Mutating a nanobody against a winged helix-turn-helix protein

The surface covered by this nanobody consisted of several strands, their neighbouring loops and a short stretch of helix near the end of the chain. It belonged to a winged helix-turn-helix domain-containing protein from Burkholderiaceae.

Target sequence: MQVEKQIQEADGSAWTALVRVQGVLYVASYVANRLSVRLGPYKHAPRRPRWAEEHVKRWAEQQIASLPADWICKHRELYE

Starting nanobody, 125 residues: QVQLVESGGGLVQPGGSLRLSCAASGFIIKVFDLNWVRQPPGKGLEWVSDILPGGILITYADSVEGRFTIIRDNDKKMVYLQMTSLKTEDTAVYYCARGNPDAPNPHDVRAMRYEGQGTQVTVSS

Computed backbone of the complex, before any changes:
Amino acid sequence: MQVEKQIQEADGSAWTALVRVQGVLYVASYVANRLSVRLGPYKHAPRRPRWAEEHVKRWAEQQIASLPADWICKHRELYE
Amino acid sequence: QVQLVESGGGLVQPGGSLRLSCAASGFIIKVFDLNWVRQPPGKGLEWVSDILPGGILITYADSVEGRFTIIRDNDKKMVYLQMTSLKTEDTAVYYCARGNPDAPNPHDVRAMRYEGQGTQVTVSS
């Protein structure tokens, strides 16, 4: 698993990361206390390991756990 | 209420340039994937470009790569599409739309919501 980039918005509104697993790109996003993991923007979904999304999610949970506590509460009122 | 209002379309000659704008309101723009989608005359919707939060990833359809540039300005709540080297096949109504995080294909134009009327781009001599 290769982490290619992470961005933490300075105002604490979002955390986003690009993670590659066996050549396949995933996007992890943490917004309004909600973590999502999805494929990168492929025209067609590439062939990929079934475990890869869960590994990205577990890694992302560890990164989010290290964020300041006041960051994760700042934007609880974000739109659904 | 969520609004995405497209503007900046017009009539241009082949090889010309044009900058489209999308004004966003009613949601926190910086945390969404933002897309440009177009509908050529008599054809279905065609994905053009997206830009992810923080600009972490920017992608283009093969047909526009190298000619179009997507830009987000979170402070002004704007998305832009800078178009150069325009061709007659770029003629379409252009829409901006938020990406659907639940869609299996992030570029699935049928899974997006179109909040504005779009803006017409016509490329002809």

All structures and binding effects here were computed, not measured, and may be mistaken. Residues are numbered sequentially along each chain, not by an antibody scheme, and CDR1, CDR2 and CDR3 are the nanobody's binding loops. Each step made one mutation in the current lead, the best design up to that point.

The first step, H107Q, changed a CDR3 histidine that rested against the target's Pro41. The variant was predicted to perform on par with the starting design, which remained the lead. Gln107 only grazed the target's Pro41 and Tyr42, suggesting that the histidine's closer contact contributed little here.

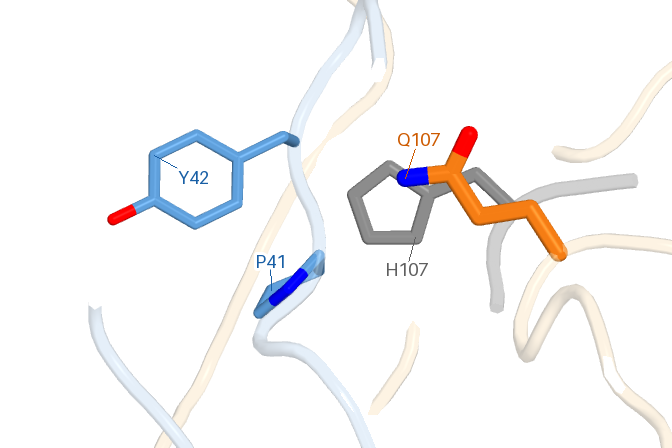
H107Q beside the target's Pro41 and Tyr42, with the old side chain in gray, the new one in orange and target residues in blue. Dashes in these pictures mark polar contacts in a single prediction; the description keeps to bonds found in a majority of the models.

L57I altered a CDR2 leucine lying against the target's Leu18 and Pro41. With it in the sequence, predicted affinity was lower, and leucine stayed. The variant could not be placed reliably on the target, so its contacts offered no explanation. Isoleucine branches closer to the backbone, and shape may have mattered even at equal size.

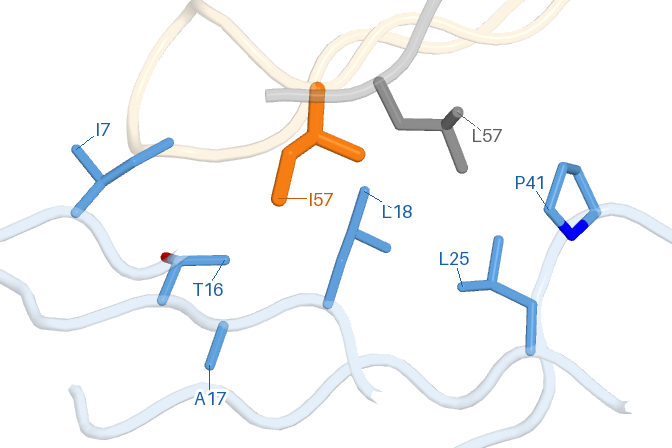
L57I with the target's Ile7, Thr16, Leu18, Leu25 and Pro41.

D33S replaced an aspartate at the end of CDR1 that formed a salt bridge with the target's Arg38. Modelled binding persisted about unchanged, and the mutation was not kept. Ser33 scarcely reached the arginine. Charged groups must shed water to pair up, which may be why this bridge brought little net benefit.

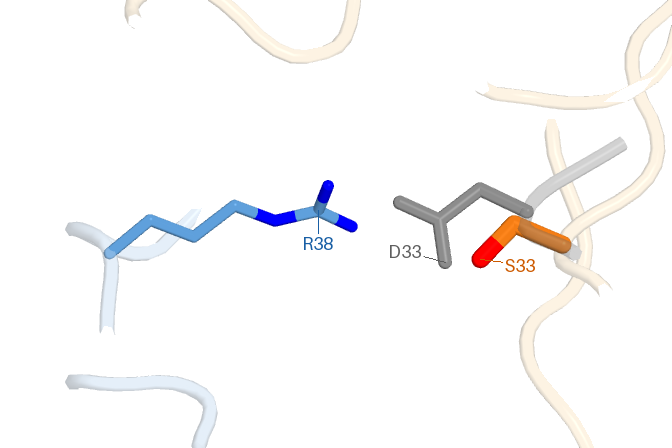
D33S with the target's Arg38.

T59N changed a threonine just past CDR2 that touched the target's Pro41. The modelled complex appeared as stable as that of the current lead, which was retained. Asn59 still met the proline, and the binder's Asp62 gained a salt bridge to the target's Lys43, with no evident net reward.

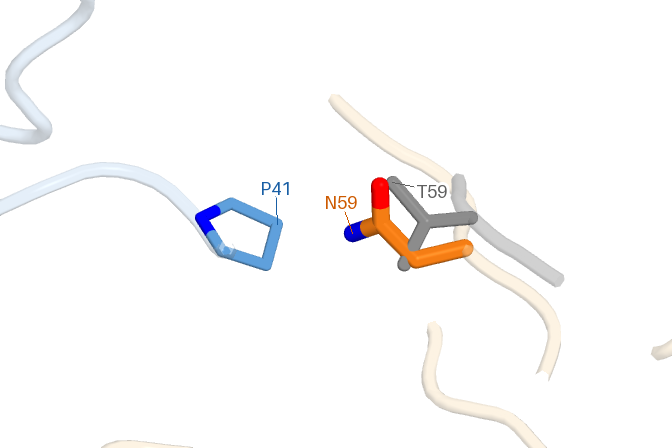
T59N with the target's Pro41.

I28P replaced a CDR1 isoleucine that leaned on Leu78 in the target's helix. This binder was computed to bind about as strongly as the current lead, so isoleucine stayed. Pro28 kept the contact, and either nonpolar side chain apparently sufficed.

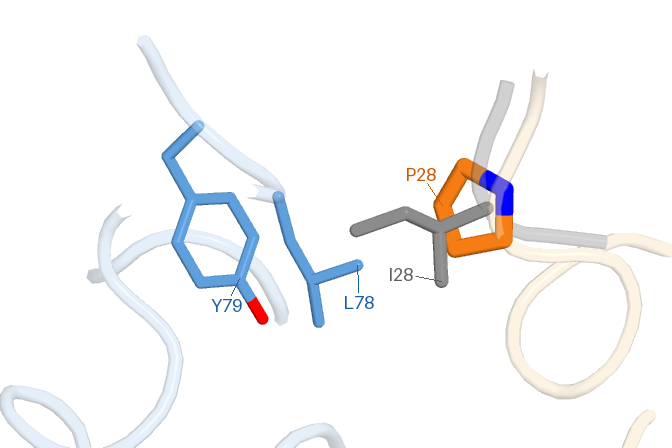
I28P with the target's Leu78 and Tyr79.

P106T changed a CDR3 proline that only skimmed the target from Arg38 to Pro41. The prediction put the variant ahead, and it became the current lead. Thr106 settled against the target's Val27 and Arg38 and made a main-chain hydrogen bond with the backbone of Leu39, a residue that the binder's Asn105 now touched too. Proline restricts the backbone and has no amide hydrogen to donate, so replacing it plausibly let the loop pair with the target's strand.

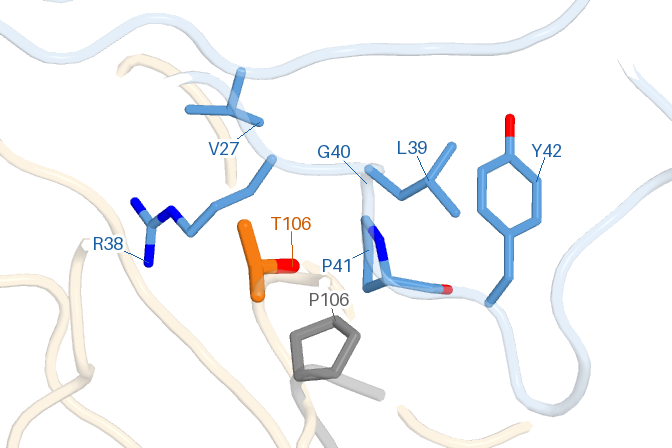
P106T with the target's Val27 and Arg38 through Tyr42.

D50E lengthened an aspartate at the base of CDR2 that lightly brushed the target's Pro41. The variant was predicted to perform worse than the current lead and was dropped. Glu50 had no lasting contact with the target. Losing so faint a touch hardly explained the result, though the longer acid may have fitted poorly within the nanobody.

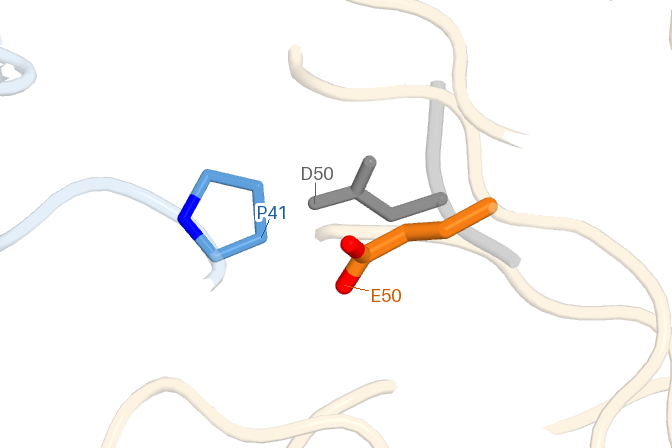
D50E with the target's Pro41.

I56Y replaced a CDR2 isoleucine that lay across the target's strands, touching Lys5, Gln6, Ile7, Thr16, Ala17 and Leu18. Once tyrosine was in place, computed affinity fell, and the lead stood. Tyr56 reached only Lys5 and Ile7, suggesting that a flat ring with a polar tip fitted this patch less well than a compact, branched side chain.

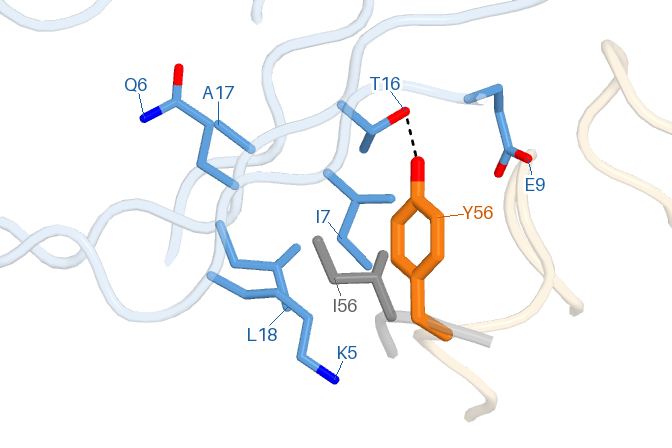
I56Y with the target's Lys5 through Ile7, Glu9 and Thr16 through Leu18.

N100S shortened a CDR3 asparagine in marginal contact with the target's Arg38. Binding was expected to stay about the same, and the mutation was not carried forward. Ser100 made no consistent contact. Elsewhere, the binder's Val2 met the target's Tyr79, and its Gly26 and Ile28 formed backbone hydrogen bonds with the target's Glu80 and Leu78, respectively, while its Asn105 left the target's Leu39. These shifts may have cancelled out.

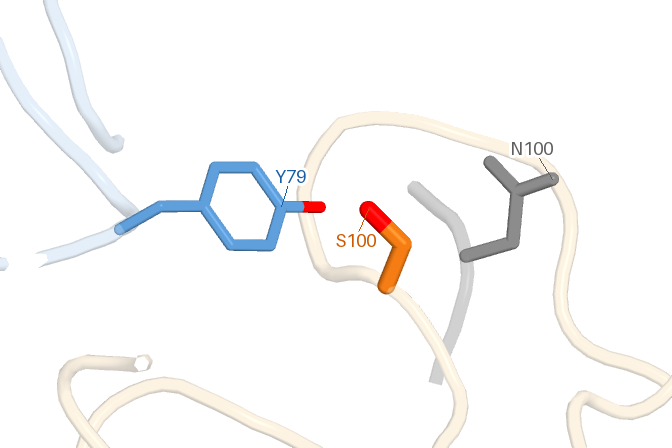
N100S with the target's Tyr79.

I56W returned to the CDR2 isoleucine spanning the target's Lys5 to Ile7 and Thr16 to Leu18. The modelled complex appeared less stable than the current lead's, and isoleucine remained. Trp56 touched all the same residues, and the binder's Thr106 gained contact with the target's Pro41, but its Leu57 lost the target's Leu18. The bulky ring probably covered the patch at its neighbour's expense.

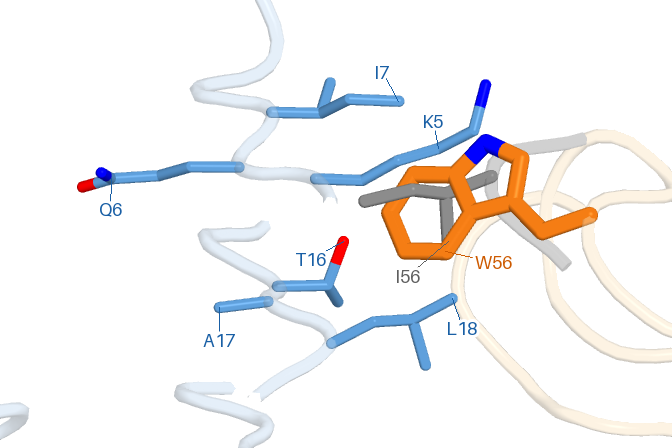
I56W with the target's Lys5 through Ile7 and Thr16 through Leu18.

I56V trimmed one carbon from the same isoleucine on the same patch. This binder was predicted to bind more weakly than the current lead and was set aside. Val56 retained only the target's Lys5, Ile7 and Thr16, and the binder's Thr59 came away from the target's Pro41. With a smaller residue and two larger ones all behind, the site seemed to select for shape as well as hydrophobicity.

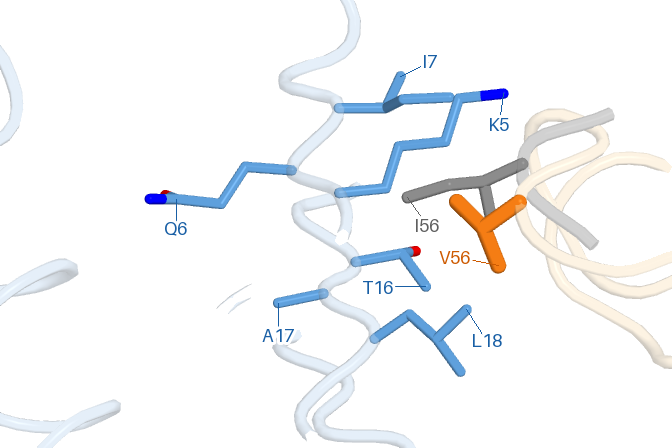
I56V with the target's Lys5 through Ile7 and Thr16 through Leu18.

F32Y added a hydroxyl to a CDR1 phenylalanine that sat against the target's Tyr79. The variant came out ahead in the calculation and became the current lead, now carrying P106T and F32Y. Tyr32 had no persistent target contact in this model, so direct contacts did not explain the gain. An effect on the loop's shape or the nanobody's seating was possible.

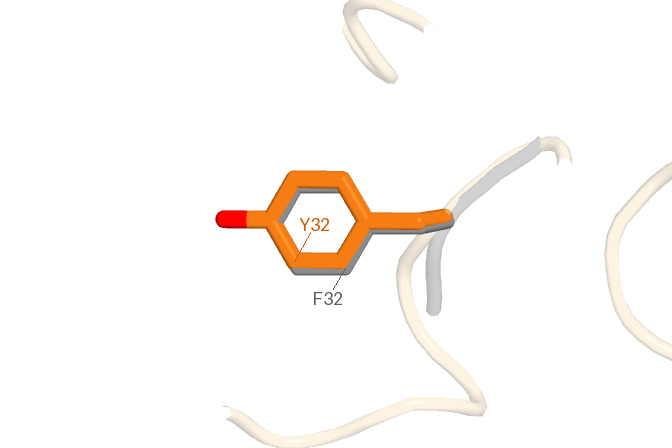
F32Y, with the old binder laid onto the new pose and no target residue near enough to draw.

L52N put a polar amide in place of a CDR2 leucine that rested on the target's Val27. The variant was predicted to perform far worse than the current lead and was discarded. No dependable bound arrangement emerged. A reasonable inference was that Val27 needed a nonpolar partner, since its side chain cannot satisfy the hydrogen-bonding groups of a buried asparagine.

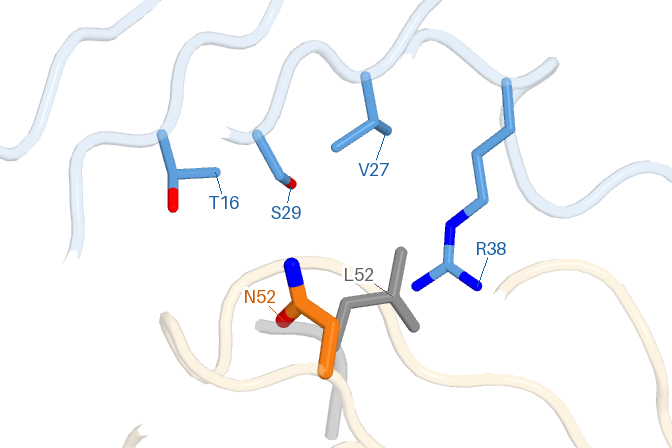
L52N with the target's Thr16, Val27, Ser29 and Arg38.

D102W replaced a CDR3 aspartate that formed a salt bridge with the target's Arg34. With tryptophan there, expected affinity was lower, and aspartate was kept. Trp102 lay against the target's Val31, Arg34 and Tyr79, hydrogen-bonded to that valine's backbone, and used its own backbone to bond with the target's Ser36. Meanwhile the binder's Ile28 lost the target's Tyr79. The broader contact apparently did not repay what was given up, including the charge pair.

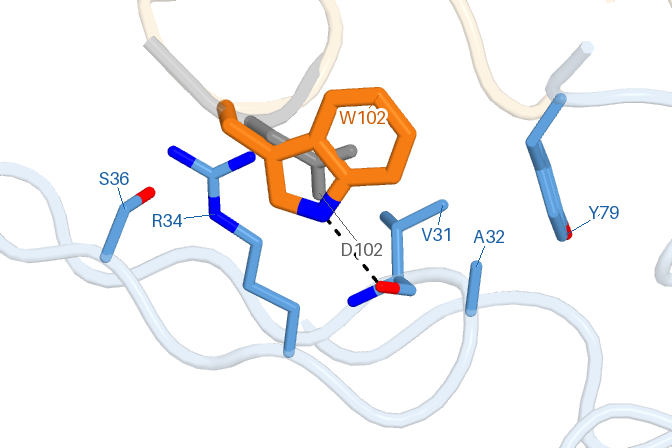
D102W, with the old binder laid onto the new pose, beside the target's Val31, Ala32, Arg34, Ser36 and Tyr79.

K30Y changed a CDR1 lysine that formed a salt bridge with the target's Asp11, hydrogen-bonded to its Ser13 and lay along its Ser13 and Val31. Predicted binding deteriorated sharply, and the lead was unchanged. Tyr30 merely rested on the target's Ser13 and Ala14. The binder's Leu52 gained contact with the target's Pro41, but its Asp102 lost the bridge to Arg34. The likely cost was the loss of charge pairing in both CDR1 and CDR3.

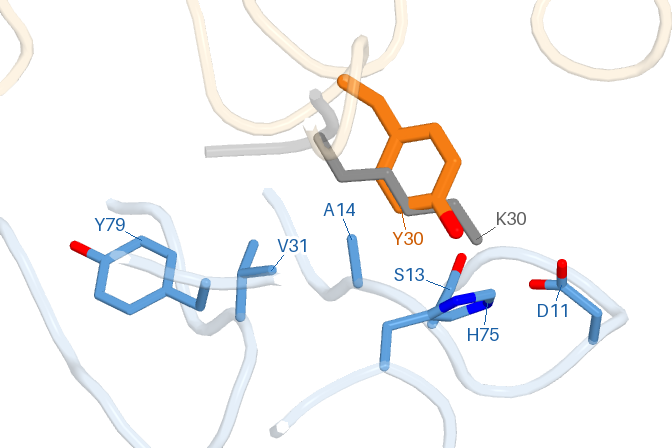
K30Y with the target's Asp11, Ser13, Ala14, Val31, His75 and Tyr79.

T59N was then tried again, in a lead where the binder's Thr59 only grazed the target's Pro41. The modelled complex appeared far less stable than the current lead's, and threonine stayed. Asn59 actually sat more closely against the proline, so the contacts did not account for the drop. The same mutation had been neutral before P106T and F32Y, a reminder that an outcome in one sequence need not transfer to another.

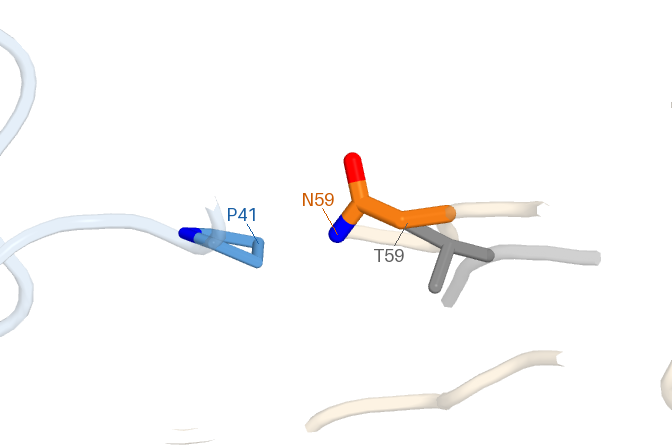
T59N with the target's Pro41.

D102T put a small, neutral residue in place of the CDR3 aspartate paired with the target's Arg34. This binder was computed to bind far more weakly than the current lead and was not kept. Thr102 still touched the arginine but offered no opposing charge. Both replacements at this position thus pointed to the value of the acid, with tryptophan's extra contacts perhaps softening its loss.

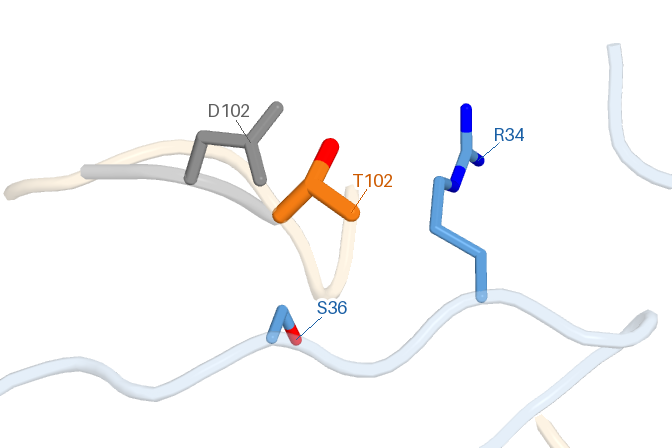
D102T with the target's Arg34 and Ser36.

K30M gave a similarly long but uncharged side chain to the CDR1 position where lysine engaged the target's Asp11, Ser13 and Val31. The prediction placed it behind the current lead, so lysine remained. Met30 touched the target's Ala14 and Val31, but the lysine's polar bonds were gone, and the binder's Asp102 again parted from the target's Arg34. Length without charge seemed insufficient, although flexible methionine was tolerated better than tyrosine.

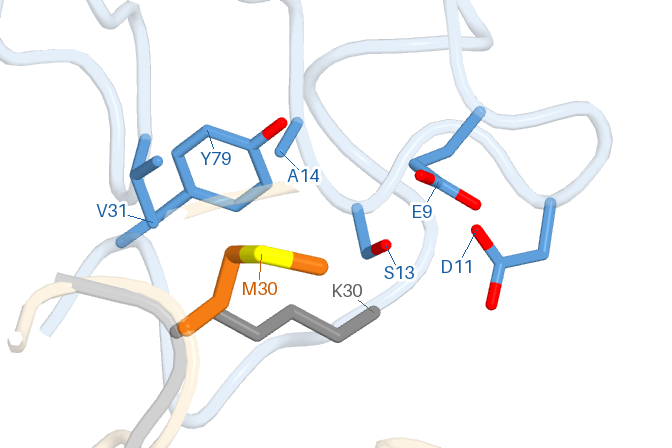
K30M with the target's Glu9, Asp11, Ser13, Ala14, Val31 and Tyr79.

V31A shrank the binder's Val31 in CDR1, which touched the target's identically numbered Val31. The variant was predicted to perform far better than the current lead and took its place. Ala31 lay against the target's Ser13, while the binder's Lys30 drew close against the target's Glu9 and Asp11 and gained a salt bridge to Glu9. The smaller side chain probably let the loop settle so that its lysine could reach both acids.

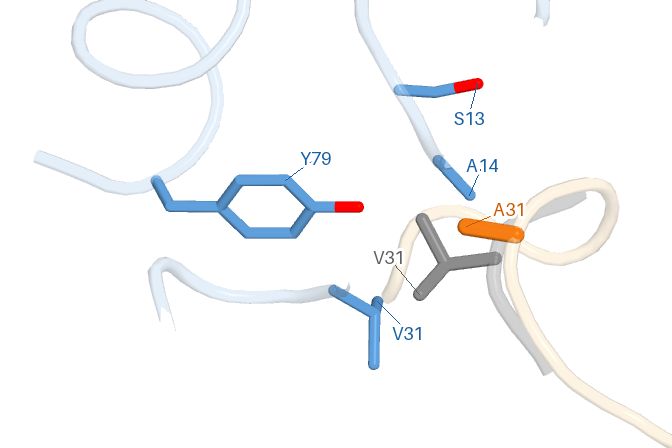
V31A, with the old binder laid onto the new pose, beside the target's Ser13, Ala14, Val31 and Tyr79.

The best design overall carried P106T, F32Y and V31A. It was predicted to bind far better than the starting nanobody, and its interface was modelled with confidence.

Final sequence: QVQLVESGGGLVQPGGSLRLSCAASGFIIKAYDLNWVRQPPGKGLEWVSDILPGGILITYADSVEGRFTIIRDNDKKMVYLQMTSLKTEDTAVYYCARGNPDAPNTHDVRAMRYEGQGTQVTVSS

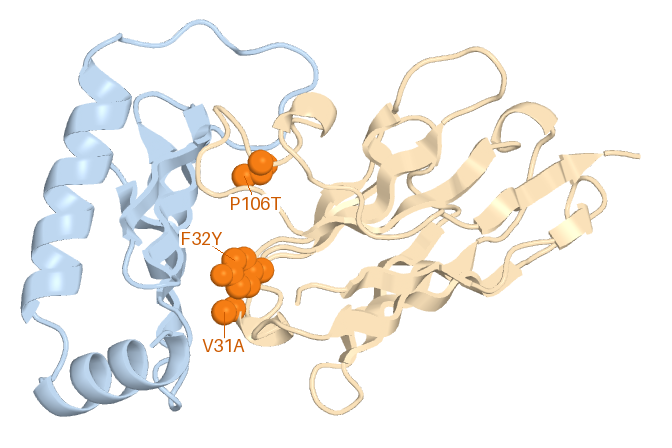
The whole final complex, with the target in pale blue, the binder in pale orange and the side chains that differ from the start as orange spheres.

For this target, the predictions favored matched charges: the binder's Lys30 facing the target's Glu9 and Asp11, and its Asp102 facing Arg34. Beside that lysine they preferred a small residue, alanine, at position 31. They also preferred tyrosine to phenylalanine at 32, for unclear reasons, although it touched the target's Val31 in the final model. In CDR2 they favored closely fitting aliphatic side chains, with Leu52 on the target's Val27, Ile56 on its Ile7, Thr16 and Leu18, and Leu57 on its Leu18 and Pro41. At binder position 106 they favored threonine over proline, probably for a backbone able to pair with the target's Leu39.

The predictions argued against removing the binder's charge at 30 or 102, making 52 polar, resizing 56, moving the branch at 57, lengthening the acid at 50 or, in the later sequence, placing asparagine at 59. Positions 28, 33, 100 and 107 each tolerated the one substitution tried. Touching more of the target did not reliably improve predicted binding when it came at the price of a charge pair or a neighbour's fit.